Researcher: The target is an Hpt domain-containing protein from Psychrobacter, perhaps one domain of it, and the binder is a nanobody, numbered here straight along its chain.
Target sequence: MSQTHDQTLTDIVIDYEQFDEMRDLLEDDFQELVSTYIIDSRHRIGLLATAVTENDNVNGFEIAHAIKGASANLGAVQMLELSSKLQEASRANTINQYESTVKQMMAAMDTLEADIQKYLGLS
Starting binder sequence: QVKLQESGGGLVQPGESLTLSCAVSVRLRLFQTLGWYRQAPGKQREMVASIDDDGSTNYLDSVKGRFTVSRDNTKNTVKLQMNSLKPEDTAIYYCNAAINSPLFDRDYWGQGTQVTVSS

Here is the predicted structure of the unmutated complex.
Amino acid sequence: MSQTHDQTLTDIVIDYEQFDEMRDLLEDDFQELVSTYIIDSRHRIGLLATAVTENDNVNGFEIAHAIKGASANLGAVQMLELSSKLQEASRANTINQYESTVKQMMAAMDTLEADIQKYLGLS
Amino acid sequence: QVKLQESGGGLVQPGESLTLSCAVSVRLRLFQTLGWYRQAPGKQREMVASIDDDGSTNYLDSVKGRFTVSRDNTKNTVKLQMNSLKPEDTAIYYCNAAINSPLFDRDYWGQGTQVTVSS
Repeated sequence: MSQTHDQTLTDIVIDYEQFDEMRDLLEDDFQELVSTYIIDSRHRIGLLATAVTENDNVNGFEIAHAIKGASANLGAVQMLELSSKLQEASRANTINQYESTVKQMMAAMDTLEADIQKYLGLS
Repeated sequence: QVKLQESGGGLVQPGESLTLSCAVSVRLRLFQTLGWYRQAPGKQREMVASIDDDGSTNYLDSVKGRFTVSRDNTKNTVKLQMNSLKPEDTAIYYCNAAINSPLFDRDYWGQGTQVTVSS
């Protein structure tokens, strides 16, 4: 049962069409949005890890929903897919079965930050 | 520059219907919340209806069951179906698109469209 929850992850890290459209929309404010997204998402992944350990599906749903919305907005595709999976797990009262998915989110966040910095010429 | 352009306002009789439409110059999926606000003469602007990315909606209590908000991501439009209109619905209606984050909030507004329900 639980193995099928962790088997699928897209290899697309960033939808650059979406990312660039957000950059064009926000102009000078874009860097602040990206920085805020990274800091907040890492914090929320930590909260998700706690929700998984405690089988706290109510908070898990709300935290995953917040990450999902911000990820869709920025074009962070792996983060969107992983947060969607955790949101559905929470709806099904099974979030405690998804510890490996939270670990995937931690790794995906590291990859995403590195790819953003490379794309924007910051690294 | 993002642009929001409302249309569909006008003068109607009580009990009639109107559909407001808002054309947005960028993709709707850039925003966490889309919606409609209204401002009657001498009143503060108030939220009428909102819709988020997953389709969740919120409505002002006085319009529940009469108004329906919807979005079309393909056409980049937000609509407000207003049924059973009453004189108290008379107001300028504004389209709103919002980006929300813990440290960054940005709202975009249309110019407004007048809805007048005669009494």
Where is the site?

Modeller: On a helical face of the target. Its greasy part includes M22, L25, L26 and L33, with charged E21, D29 and E32 nearby. Further along lie T36, Y37, D40, S41 and R44, and beside them H65, A66, I67, A70 and N73. Every structure and every binding effect we discuss is computed, not measured. For the starting binder, the model settles on no trustworthy placement.

Researcher: The first step makes three changes in CDR3 together: I99V, P102Y and R106K. With no reliable starting placement, there are no old contacts to compare. What is the predicted consequence for target engagement?

Modeller: Probably much stronger engagement, so this becomes the best design so far. A placement now emerges. V99 rests on M22 and L26. Y102 hydrogen-bonds to D40 and lies against D40, R44, A66 and A70. K106 pairs its positive charge with D29 and touches L26. An aromatic residue with a hydroxyl plausibly suits that mixed surface better than proline, but the three changes can't be credited separately.

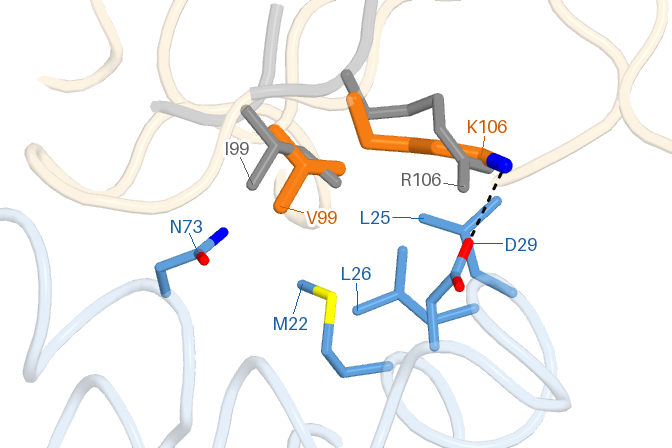
I99V and R106K near target residues M22, L25, L26, D29 and N73, with the old side chains gray, the new ones orange and the target's residues blue. Throughout, dashed lines are the polar contacts of just the one model drawn; the text counts only contacts that most of the models share.

Researcher: Next, Y102E alone. It removes the tyrosine that touches D40, R44, A66 and A70. What outcome for binding would you anticipate?

Modeller: Essentially no change is predicted, so the best design so far keeps Y102. E102 forms a salt bridge with the target's R44 but gives up the tyrosine's broad contact. Elsewhere, binder Q32 gains a hydrogen bond to N73 while L30's backbone loses one. My inference is that the new charge pairing roughly offsets the lost contact.

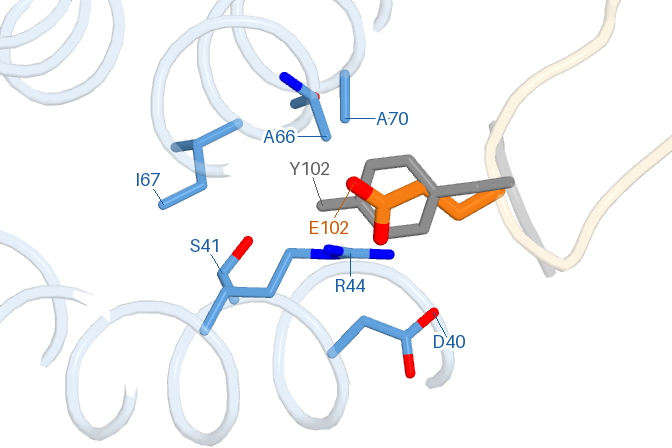
Y102E beside target residues D40, S41, R44, A66, I67 and A70.

Researcher: Now F31E, in CDR1. In the best design so far, F31 lies against the target's L25. Is the variant a poorer binder?

Modeller: Yes, a much poorer one by prediction, and F31 stays. The model no longer finds a dependable placement, so there are no new contacts to read. Putting a negative charge where an aromatic ring met a leucine is a likely reason.

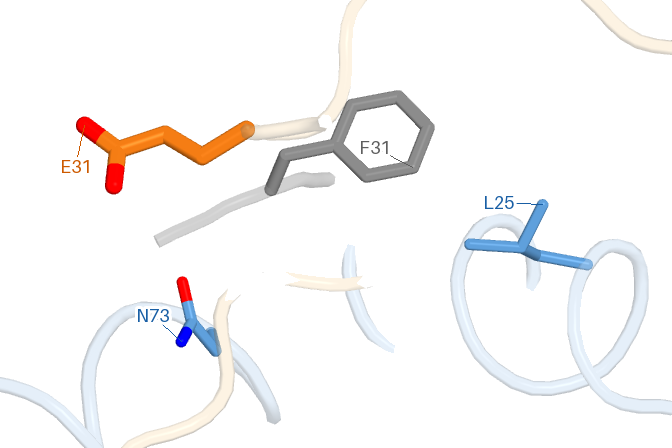
F31E, with target residues L25 and N73.

Researcher: The next step combines R29Y and L30S in CDR1 with D53L in CDR2. R29's backbone hydrogen-bonds to Q18. L30 covers E21, M22 and L25, and its backbone bonds to N73. D53 only grazes G69 and A72. What consequence do you predict?

Modeller: Probably far weaker engagement, so none of the three is kept. The predicted placement dissolves. Swapping greasy L30 for small, polar serine could well contribute, but this step doesn't separate it from the other two changes.

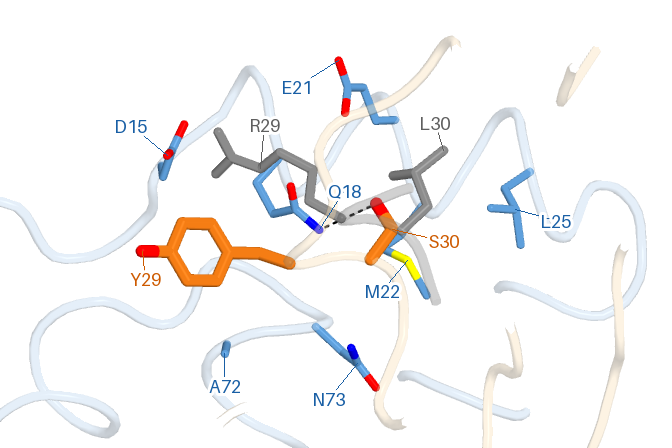
R29Y and L30S near target residues D15, Q18, E21, M22, L25, A72 and N73.

Researcher: What about L30M alone, from the same best design so far? L30 still covers E21, M22 and L25, with its backbone bonded to N73.

Modeller: A decline is expected, though not among the largest, and L30 remains. M30 reaches Q18, E21 and M22 but loses L25. Contacts in CDR3 also thin out: V99 leaves M22, F104 leaves E32 and K106 leaves L26. Methionine is greasy too, so greasiness alone seems insufficient; its longer, more flexible chain may fit less well.

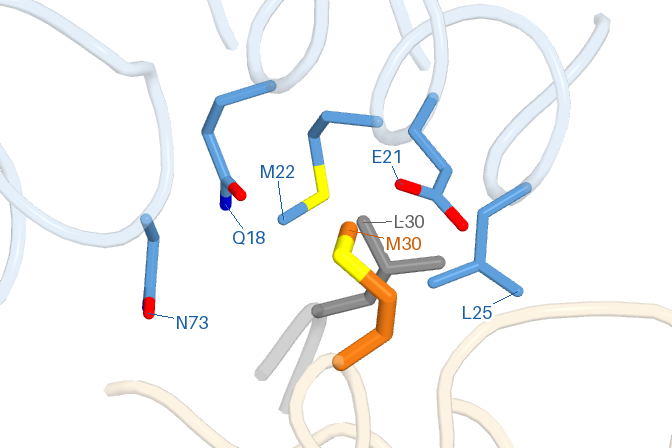
L30M near target residues Q18, E21, M22, L25 and N73.

Researcher: Three CDR3 changes come next: V99S, K106F and Y108L. V99 sits on M22 and L26. K106 touches L26 and pairs with D29. Y108 lies on L25 and hydrogen-bonds to that residue's backbone. Is this variant the poorer binder?

Modeller: Yes, much poorer as modelled, and the best design so far is unchanged. No reliable interface is left to inspect. The step removes a greasy contact, a charge pairing and an aromatic ring at once, any of which might matter, and it can't say which does.

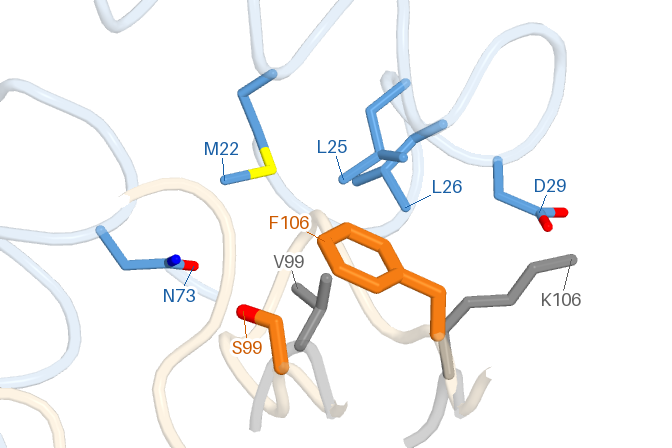
V99S and K106F laid onto the earlier design's placement, near target residues M22, L25, L26, D29 and N73.

Researcher: Then F31W, D53E and Y102F together. F31 rests on L25, D53 grazes G69 and A72, and Y102 bonds to D40 while touching R44, A66 and A70. What is the predicted effect on engagement?

Modeller: Probably far weaker, so all three are dropped. The model can't place this variant with any assurance. Y102F removes a hydroxyl that was hydrogen-bonding, which may hurt, but the blame could equally lie with either of its companions.

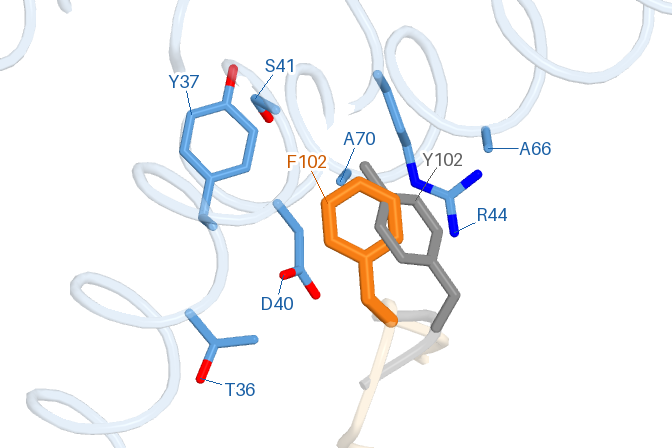
Y102F beside target residues T36, Y37, D40, S41, R44, A66 and A70.

Researcher: Y108W, by itself, is next. Y108 lies on L25 and hydrogen-bonds to its backbone. What outcome would you anticipate?

Modeller: A large improvement is predicted, and with W108 in place this is now the best design so far. The bond to L25's backbone goes, but W108 covers both L25 and L26. Y102 also gains contact with Y37 and a hydrogen bond to S41, and Q32 bonds to N73. L30's backbone loses its bond to N73, and L103 its contact with D40. The likely reason is that tryptophan's larger aromatic surface suits two neighbouring leucines.

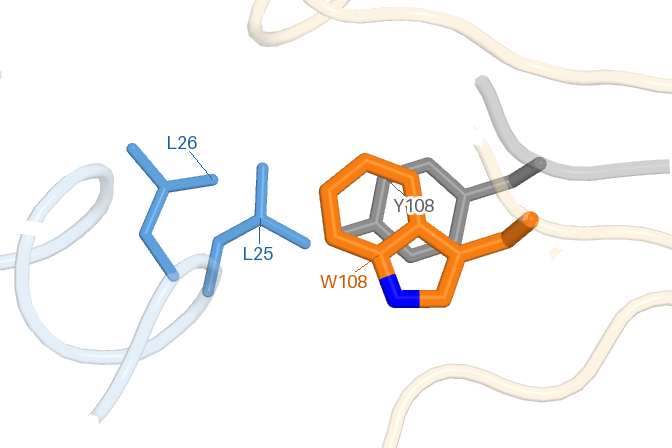
Y108W over target residues L25 and L26.

Researcher: With W108 carried forward, take Y102G. Y102 now touches Y37, D40, S41, R44, A66 and A70, and bonds to S41. Is the glycine variant a poorer binder?

Modeller: Yes, poorer by prediction, so Y102 stays. G102 merely brushes D40 and R44. L103's backbone picks up a bond to D40, but Q32 loses N73 and K106 loses L26. Glycine has no side chain to fill the space the tyrosine occupied, which probably accounts for much of it.

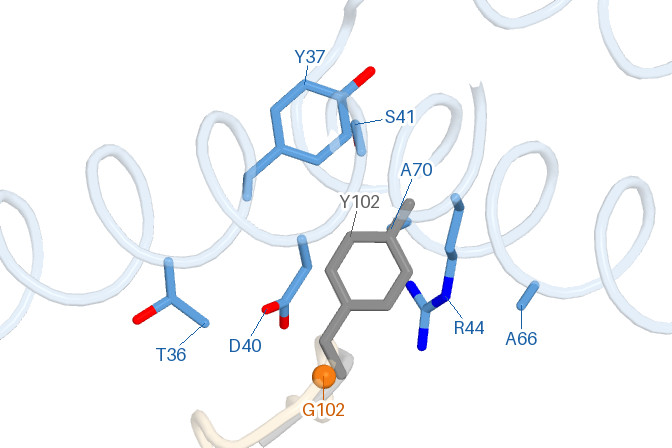
Y102G beside target residues T36, Y37, D40, S41, R44, A66 and A70.

Researcher: The next step joins L30T and F31K in CDR1 with L103I in CDR3. L30 covers E21, M22 and L25, F31 meets L25, and L103 has only slight contact with T36 and D40. What follows for engagement?

Modeller: Probably much weaker engagement, and none of these changes is carried on. The modelled placement is lost. Polar threonine and charged lysine both replace greasy residues facing greasy ones, a plausible cause, but the step isolates none of the three.

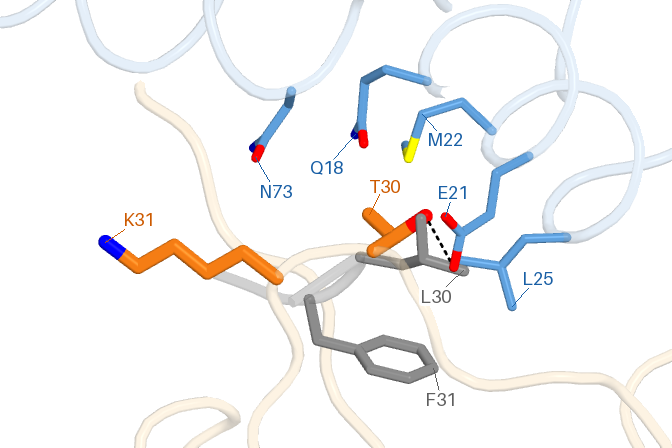
L30T and F31K near target residues Q18, E21, M22, L25 and N73.

Researcher: F31Y is a gentler change, since the ring that rests on L25 is kept. What outcome would you anticipate?

Modeller: A decline, and a large one, is predicted, so F31 is retained. Y31 still rests on L25, so the contacts don't explain the size of the drop. The added hydroxyl may be unwelcome beside a greasy leucine, but that is only a guess.

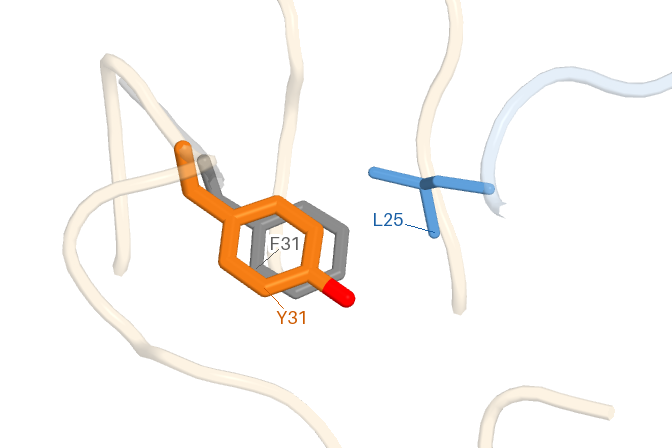
F31Y against target residue L25.

Researcher: Back to position 102, with Y102H. The tyrosine touches Y37, D40, S41, R44, A66 and A70, with its bond to S41. Is histidine the poorer choice?

Modeller: Yes, far poorer in the predictions, and the best design so far still has Y102. H102 hydrogen-bonds to D40 and R44 but otherwise rests only on A66. L103 gains T36, Y37 and D40, while F104 loses T36 and K106 loses L26 and D29. The smaller ring's new polar contacts seem not to repay the lost coverage.

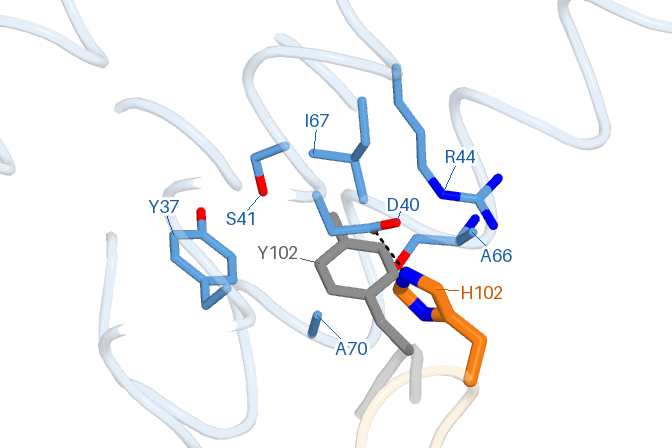
Y102H beside target residues Y37, D40, S41, R44, A66, I67 and A70.

Researcher: Now L30G, alone. L30 covers E21, M22 and L25. What is the predicted consequence?

Modeller: Probably far weaker engagement, so L30 holds its place. No trustworthy placement survives. Glycine takes away the whole greasy side chain, and it may also loosen the loop.

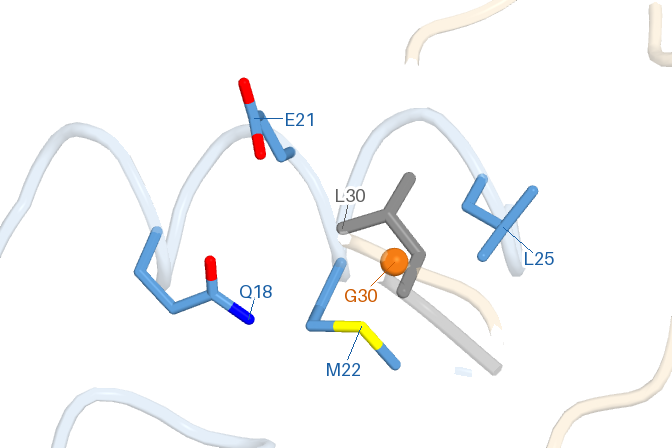
L30G near target residues Q18, E21, M22 and L25.

Researcher: And L30P, at the same spot, against the same three contacts?

Modeller: A large decline is anticipated, and again L30 stays. P30 keeps L25 but loses E21 and M22. Y102 shifts too, gaining a bond to R44 but losing Y37 and S41, while L103 gains T36 and Y37. Proline is smaller and more rigid than leucine, which could explain both the lost coverage and the disturbance.

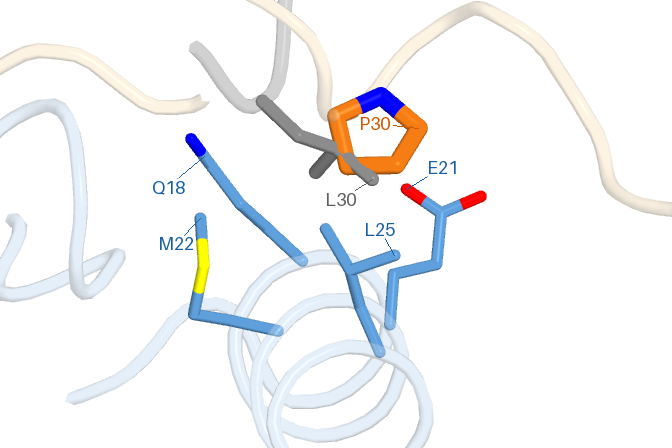
L30P near target residues Q18, E21, M22 and L25.

Researcher: Next, F104L in CDR3. F104 spans L26, D29, E32, L33 and T36. Is leucine there a poorer binder?

Modeller: Yes, much poorer as computed, so F104 is kept. L104 holds every one of those contacts except T36. L103 gains L33, T36 and Y37, but Y102 loses Y37 and S41. Leucine lacks the aromatic ring and probably fills this stretch less completely.

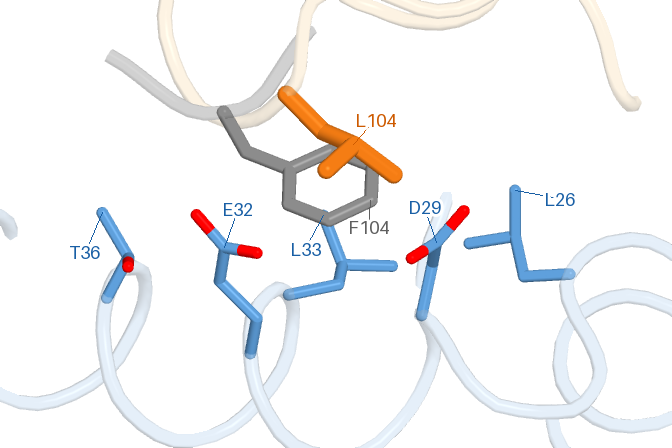
F104L near target residues L26, D29, E32, L33 and T36.

Researcher: L103S changes the neighbour, which has only slight contact with T36 and D40. What would you predict for engagement?

Modeller: Probably stronger engagement, a plain gain, and S103 joins the best design so far. Yet S103 has the same slight contacts, and F104 even loses T36, so the contacts don't explain the gain. Perhaps a small polar residue simply suits a spot where a greasy one has little to cover.

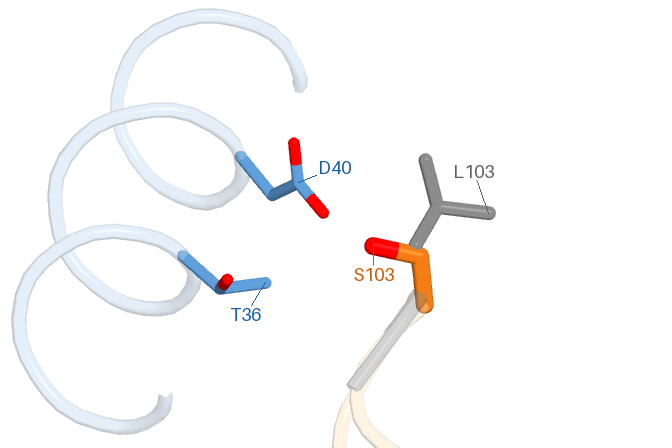
L103S near target residues T36 and D40.

Researcher: From that design, consider R27A, Y102W and W108L together. R27 bonds to Q18 and pairs with E21. Y102 touches T36, Y37, D40, S41, R44, A66, I67 and A70, with a bond to S41. W108 covers L25 and L26. What outcome would you anticipate?

Modeller: A decline is predicted, so the three changes are left out. A27 makes no lasting contact, though R29 takes over both Q18 and E21. W102 keeps all the tyrosine's contacts, including the bond. L108 keeps L25 but not L26, although V99 now touches L26. Less aromatic cover from position 108 is one possible reason, but the changes aren't separated.

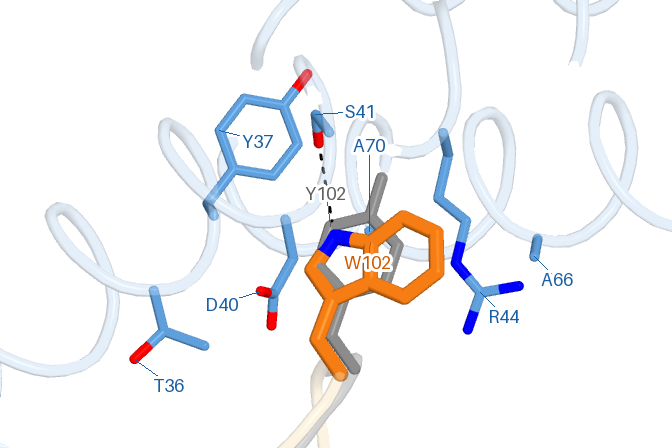
Y102W beside target residues T36, Y37, D40, S41, R44, A66 and A70.

Researcher: So which design finishes best?

Modeller: The one carrying I99V, P102Y, L103S, R106K and Y108W, predicted to be a far better binder than the start.
Final binder sequence: QVKLQESGGGLVQPGESLTLSCAVSVRLRLFQTLGWYRQAPGKQREMVASIDDDGSTNYLDSVKGRFTVSRDNTKNTVKLQMNSLKPEDTAIYYCNAAVNSYSFDKDWWGQGTQVTVSS

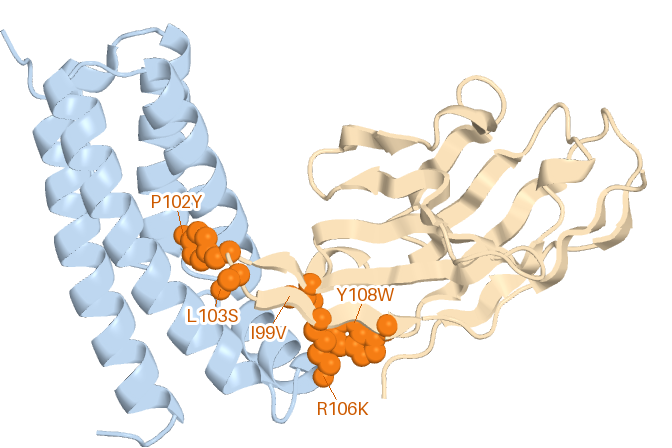
The whole final complex, with the target pale blue, the binder pale orange and the side chains that differ from the start shown as orange spheres.

Researcher: What does this target want from a binder?

Modeller: The predictions favor greasy and aromatic side chains over the target's leucine-rich patch. At 30, keep leucine: methionine, glycine and proline each do worse alone. At 31, keep phenylalanine, since even tyrosine falls far behind. F104 should stay aromatic rather than become leucine, and tryptophan at 108 is clearly favored over tyrosine.

Position 102 wants broad contact along Y37, D40, S41, R44 and A66. Tyrosine serves well, while glycine and histidine lose ground. Glutamate matched it in an earlier design, before W108, so a charge pairing with R44 is a possible alternative. Phenylalanine and tryptophan were tried there only alongside other changes, so they remain open.

At 103, where contact is slight, serine is favored over leucine. A positive charge at 106 facing D29, a small greasy residue at 99 and R27 near E21 all fit the final model, but no change tests them alone. What to avoid is charge or extra polarity against L25, and the loss of large side chains that cover the surface.